# Editing a minibinder against a Bacteroides phage integrase SAM-like domain-containing protein

The target is a phage integrase SAM-like domain-containing protein from Bacteroides, possibly a single domain of it.

Target sequence: MKQKLLLEMLSSTILELRANGQWGTAHVYRSARNSFSAFNDDKDIPFCKLNPNLLKRFEIYLRQRRCSWNTVSTYMKVLRAVYNRAVDNGYALYIPRLFRHVHTSVCADQRRSLDASDIGNFYR

Starting binder sequence: PDPDEEIRRALAFSFRRLLEQARAVRRGRGSAAVVRRKARVVAALIDPNDDELKRQYRDVLRELQ

Backbone model:
């Protein structure tokens, strides 16, 4: 499997969001990208190196820098969205319960229409 | 810089822009499906305990009805 890099894919996603006029969302993705880059000594990481312990260390890093749990949750959701996109595109292998050790709102699975739900916890 | 306030402002800005787009859809400009999809991308980022941002998401969807 060809290895794709996390920060590289975050950057391309940011460009797509900006091209679609979603400037605020792109800003959130950029803030998450910058925070992870600082956490990882400005080094990118292939998706195959993501694991629950790494994400827990990133969570601890964010809390040490006084990010609220809301911001931590938002950053983890950005990472999860990019990771899920990478899996869908064949850039990464699925890792069960990758985010199990970190604070998120629950998003267990995205497997069906969400027309009946308008809130962020409709994922399964 | 305060990352918490930065993030809240960015998410609120996203919903404000989407509400404007939803209003344009009601006037016959743009696609409700496109606006709804963009809104879901933003909503996936909010903490379920953030009642104000959840309300802003619902306002966008209500405008599209």

Every structure and outcome here is a computed prediction, and none has been confirmed by experiment.

## Design 1

Isoleucine in place of the binder's Leu11 is predicted to be severely damaging. Leucine rests against target Val28, whereas the edited binder cannot be placed reliably. Both side chains are hydrophobic and equal in size, so isoleucine's branching near the backbone may fit poorly here. The starting design remains the current lead.

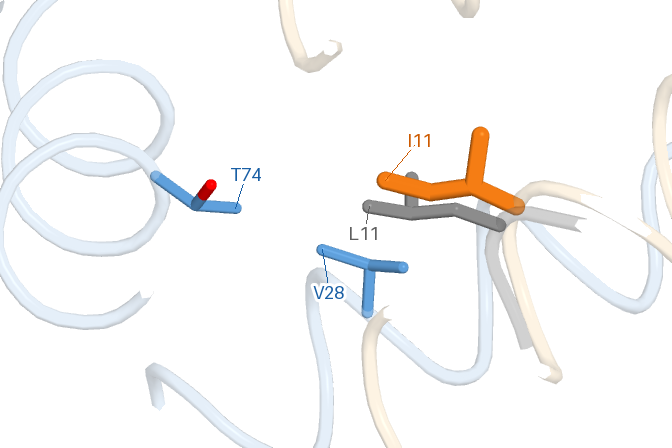
Binder Leu11 (gray) and its isoleucine replacement (orange), with target Val28 and Thr74 (blue). Throughout, dashed lines are the polar contacts of just the one model drawn; the discussion ignores those that don't recur across predictions.

## Design 2

With leucine in place of Asp4 and proline in place of Asp51, predicted binding is greatly improved. In the binder's first helix, Asp4 hydrogen-bonds to target Ser68 and Thr71; leucine instead lies against target Asn70. Binder Asp2 takes over bonding to Ser68 and touches target Cys67, suggesting that one aspartate suffices for this polar patch. Position 51 makes no lasting contact either way, but the edits' effects cannot be separated. Both are carried forward.

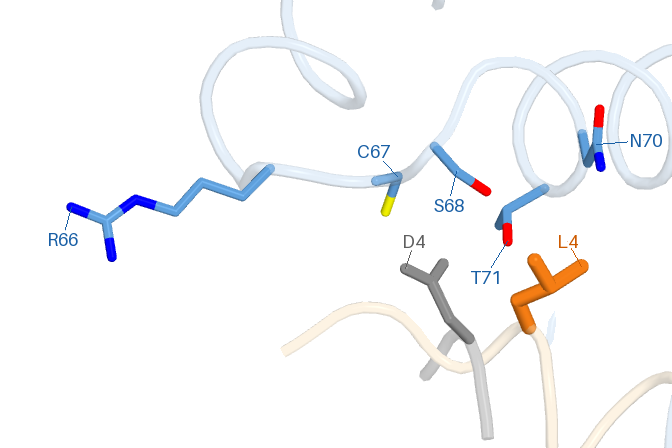
Leucine in place of binder Asp4, with target Cys67, Ser68, Asn70 and Thr71.

## Design 3

Aspartate in place of Glu6 is predicted to be tolerated. Either acid touches and hydrogen-bonds to target His27, so the shorter side chain apparently reaches far enough. The current lead keeps glutamate.

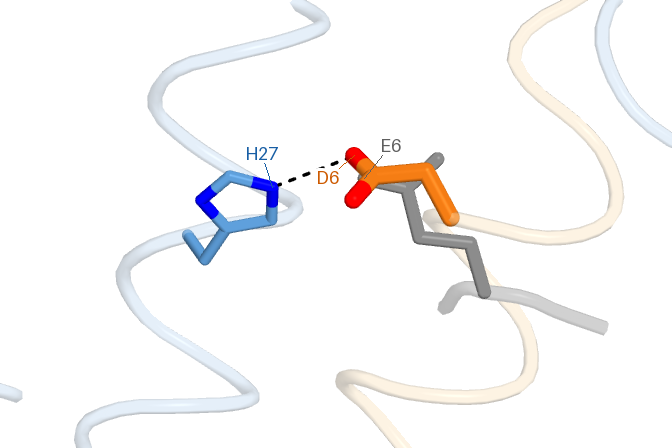
Aspartate in place of binder Glu6, with target His27.

## Design 4

Aspartate in place of Leu4, together with glycine in place of Ala10, sharply reduces predicted binding. Asp4 regains its bonds to target Ser68 and Thr71, while binder Asp2 lets go of target Cys67 and Ser68. Ala10 sits against target Gly24 and His27, but glycine only grazes the surface and may also loosen the helix. Either edit could be responsible, and neither is kept.

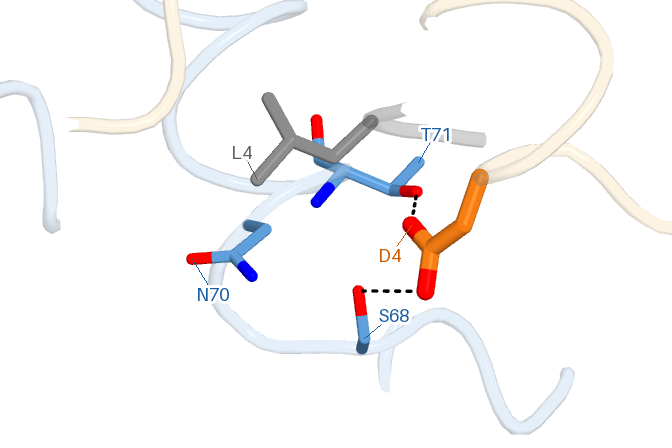
Aspartate in place of binder Leu4, with target Ser68, Asn70 and Thr71.

## Design 5

Asparagine in place of Asp47 and aspartate in place of Asn49 are jointly predicted to be advantageous. In this binder loop, Asp47 hydrogen-bonds to target Asn70; asparagine bonds to that residue's backbone and to target Thr74. Position 49 only skims the target before and after. Moving the negative charge along the loop may help, though neither edit is tested alone. This design becomes the current lead.

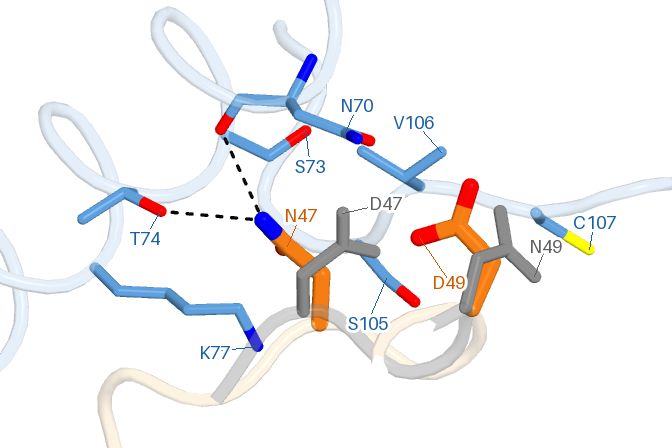
Asparagine in place of binder Asp47 and aspartate in place of Asn49, with target Asn70, Thr74 and Val106.

## Design 6

Tyrosine in place of Asp2 and glutamine in place of Asn47 are predicted to be very damaging. Asp2 hydrogen-bonds to target Ser68 and Thr71, and Asn47 to target Asn70 and Thr74, but the edited binder finds no dependable placement. A bulky ring may disrupt the first patch, or a longer amide may overreach the second. The current lead stands.

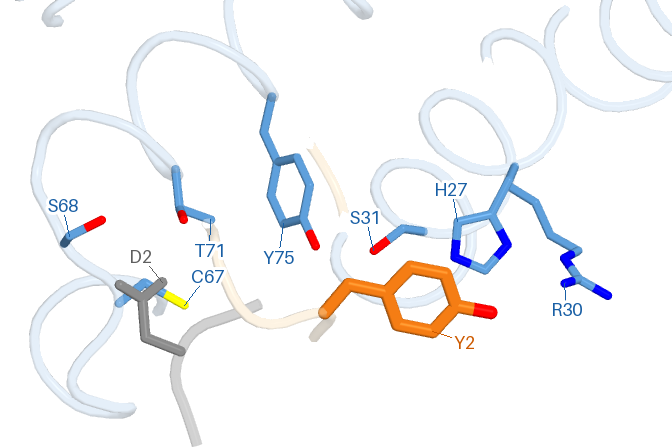
Tyrosine in place of binder Asp2, overlaid on the earlier pose, with target Cys67, Ser68 and Thr71.

## Design 7

With histidine in place of both Leu4 and Asn47, predicted binding is greatly reduced. His4 still touches target Asn70, and His47 still bonds to target Thr74, although the bond to the Asn70 backbone disappears. These modest contact changes do not explain so large a drop. Both edits are discarded.

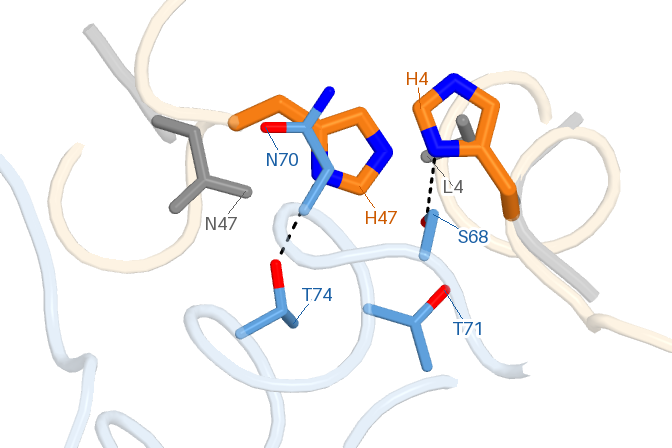
Histidine in place of binder Leu4 and Asn47, with the old binder overlaid on the new pose beside target Asn70, Thr71 and Thr74.

## Design 8

Lysine in place of Val42 and serine in place of Leu45 are predicted to be highly damaging. In the binder's second helix, Leu45 nestles against target Tyr29, Lys77 and Val78, while Val42 just brushes target Gln22 and Thr25. No convincing complex forms after the edits. Small, polar serine probably cannot replace leucine's hydrophobic packing, though the added charge may also matter. Neither edit is kept.

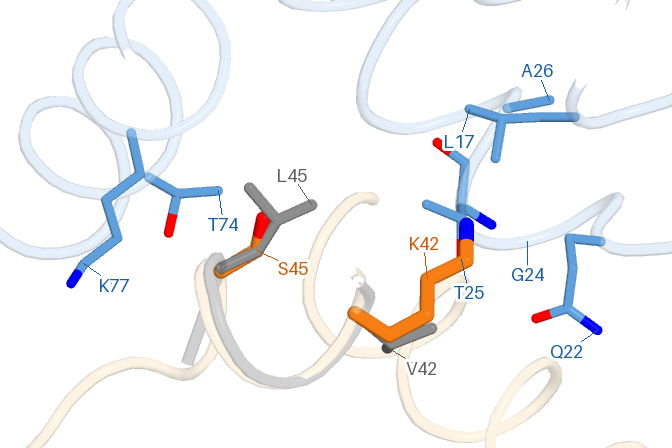
Lysine in place of binder Val42 and serine in place of Leu45, overlaid on the earlier pose, with target Gln22, Thr25 and Lys77.

## Design 9

Aspartate in place of Ser14 improves predicted binding. Serine hydrogen-bonds to the target backbone at Gly24 and Thr25 and to the Thr25 side chain. Aspartate keeps these bonds and extends them to the backbone of target Trp23. These residues begin a helix, where free backbone NH groups and a partial positive charge plausibly favor a carboxylate.

Binder Arg17 also gains contacts with target Gly21 and Trp23, and binder Lys38 with target Asn20, although some packing elsewhere is lost. The edit joins the current lead.

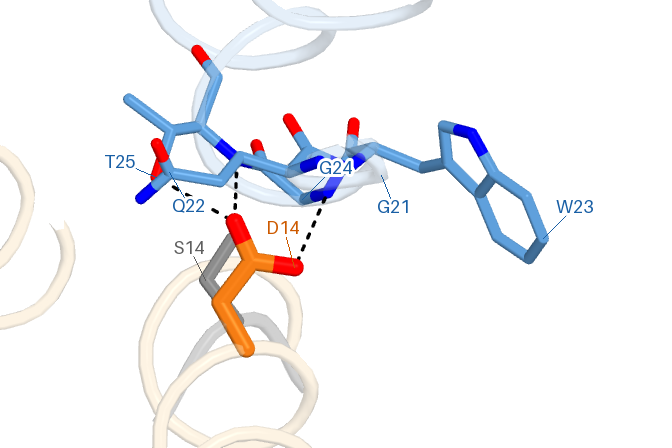
Aspartate in place of binder Ser14, with target Gln22, Trp23, Gly24 and Thr25.

## Design 10

Methionine in place of Arg17 and tyrosine in place of Val42 strongly reduce predicted binding. Arg17 bonds to the backbone of target Gly21 and leans on target Trp23, whereas neither new side chain holds a lasting contact. The binder shifts, and its Ile7 leaves target Thr74. The missing hydrogen-bond donor or tyrosine's bulk could be the cause. The current lead stays.

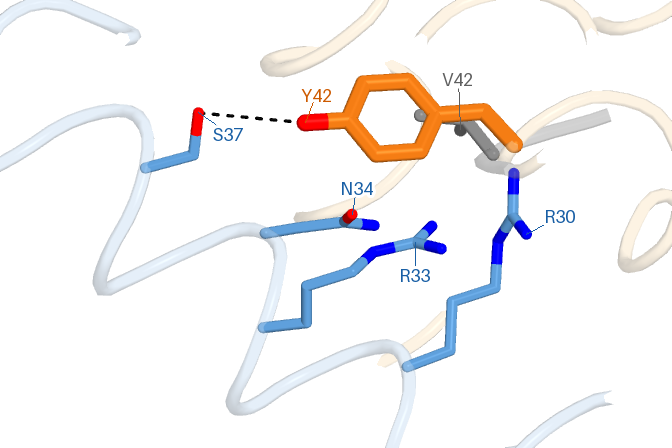
Tyrosine in place of binder Val42, with the old binder overlaid on the new pose beside target Arg30, Arg33 and Asn34.

## Design 11

Glutamine in place of Arg17, paired with leucine in place of Arg37, is predicted to be severely damaging. The binder's position becomes uncertain. Since Arg37 has no stable target contact, losing Arg17's hold on target Gly21 and Trp23 is the likelier explanation, though it is not isolated. Both arginines are retained.

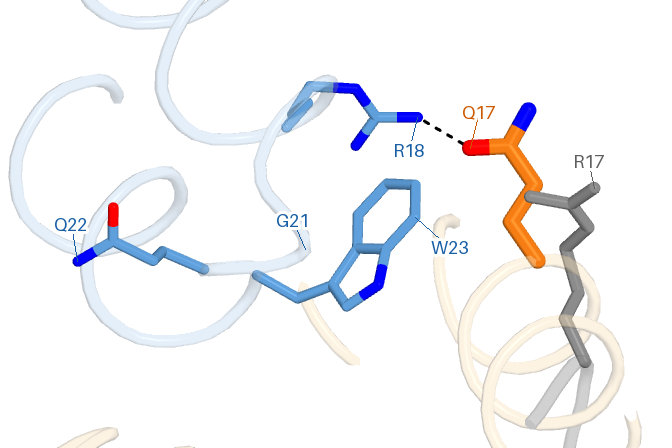
Glutamine in place of binder Arg17, with target Gly21, Gln22 and Trp23.

## Design 12

Glycine in place of Asn47 leaves predicted binding essentially unchanged. In the current lead, Asn47 hydrogen-bonds to target Asn70, Ser73, Thr74 and Lys77, all of which glycine hardly reaches. New contacts may compensate: the backbone of binder Leu45 bonds to target Thr74, and binder Pro48 meets target Asn70. A well-connected side chain can thus be dispensable, although the current lead keeps it.

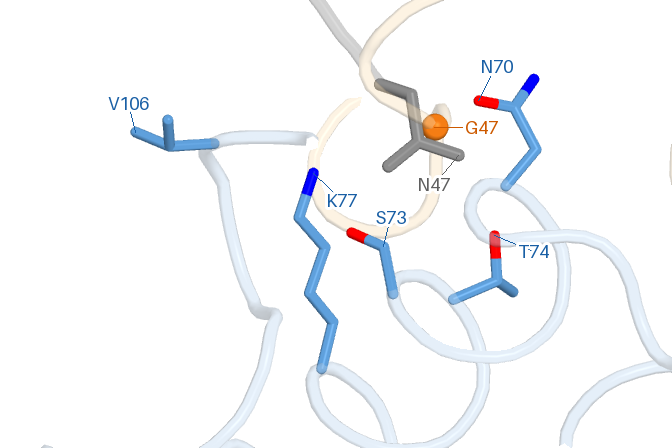
Glycine in place of binder Asn47, with target Asn70, Ser73, Thr74 and Lys77.

## Design 13

Tryptophan in place of Asn47 and isoleucine in place of Asp49 are predicted to be very damaging. Tryptophan keeps none of asparagine's contacts, and position 49 stays marginal. Binder Ile46 loses its backbone bond to target Lys77, and binder Pro48 leaves target Ser105. Together, the bulky hydrophobic residues may unseat the loop. Neither is carried forward.

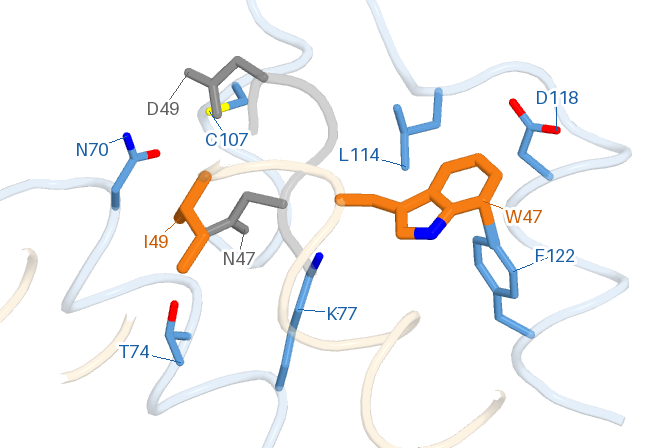
Tryptophan in place of binder Asn47 and isoleucine in place of Asp49, with target Asn70, Thr74 and Lys77.

## Design 14

With threonine in place of Glu6 and aspartate in place of Ala44, predicted binding is about the same. Threonine gives up the hydrogen bond to target His27, suggesting that this bond is not essential. Position 44 only grazes target Lys77 either way, forming no salt bridge. The current lead is retained.

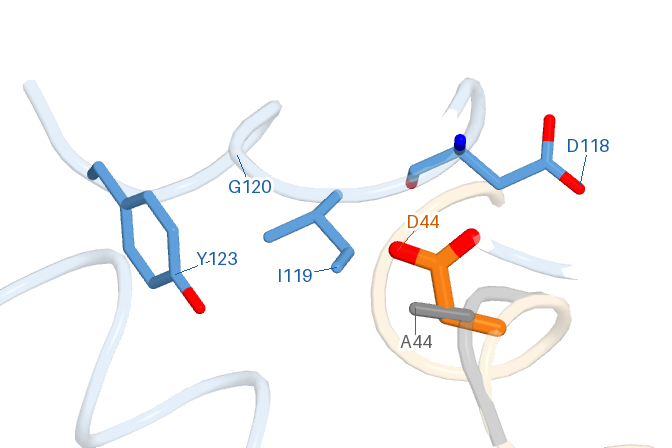
Aspartate in place of binder Ala44, with target Asp118, Ile119 and Tyr123.

## Design 15

Lysine in place of Arg37 and isoleucine in place of Arg40 are predicted to be tolerated. Neither position in the binder's second helix engages the target consistently, before or after, which probably explains the indifference. The edits are not adopted.

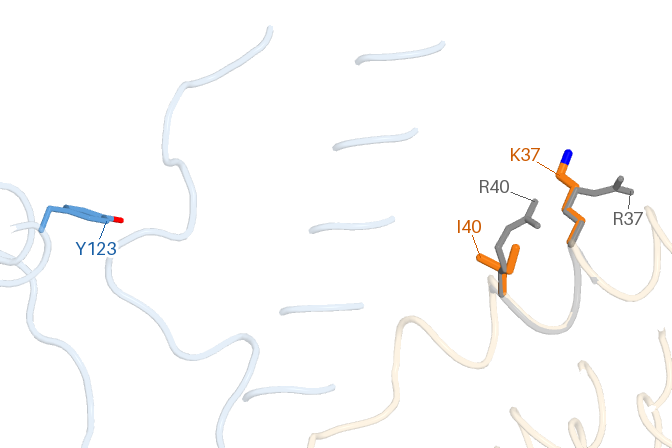
Lysine in place of binder Arg37 and isoleucine in place of Arg40, with target Tyr123.

## Design 16

Glutamate in place of Ala10 and methionine in place of Leu45 greatly reduce predicted binding. The binder docks differently: position 10 trades target Gly24 for salt bridges with target Arg97 and Arg100, and position 45 leaves the patch around target Val28 and Val78 for Pro52, Ile95 and Arg97. Glutamate may be too large for the original site, or methionine may fit it less well. Neither edit is kept.

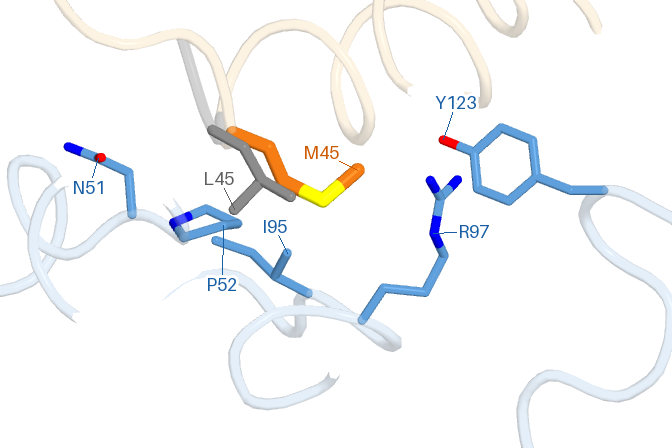
Methionine in place of binder Leu45, with the old binder overlaid on the new pose beside target Pro52, Ile95 and Arg97.

## What the predictions favor

Design 9 is the best overall, with predicted binding greatly improved over the start. It carries Leu4, Asp14, Asn47, Asp49 and Pro51.

Final binder sequence: PDPLEEIRRALAFDFRRLLEQARAVRRGRGSAAVVRRKARVVAALINPDDPELKRQYRDVLRELQ

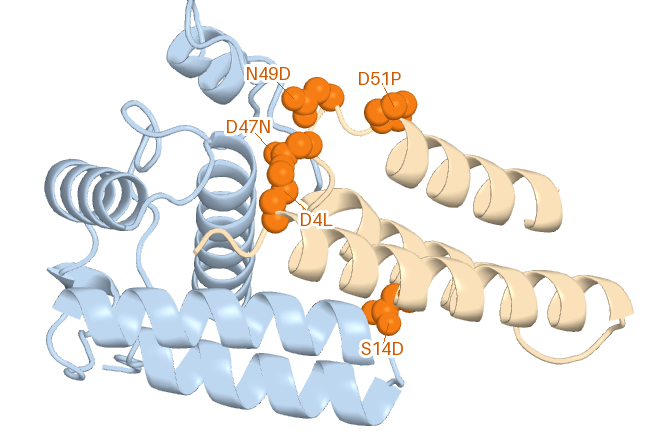
The final complex, with the target pale blue, the binder pale orange and side chains that differ from the start as orange spheres.

The predictions favor a hydrophobic center, with binder Ile7, Leu11 and Leu45 gathered around target Val28 and a small alanine at position 10 against target Gly24. Polar contacts flank it. Binder Asp14, the only edit predicted to help on its own, meets the start of the target helix at Trp23 to Thr25. Paired edits also suggest keeping binder Arg17 beside target Trp23, binder Asp2 at target Ser68 and Thr71, and binder Leu4 against target Asn70.

Binder position 47 accepts asparagine or glycine, and positions 6, 37, 40 and 44 allow some variation. The predictions argue against isoleucine at 11 and, less certainly because the edits come in pairs, against larger residues at 42 or 47 and against replacing Ala10, Arg17 or Leu45.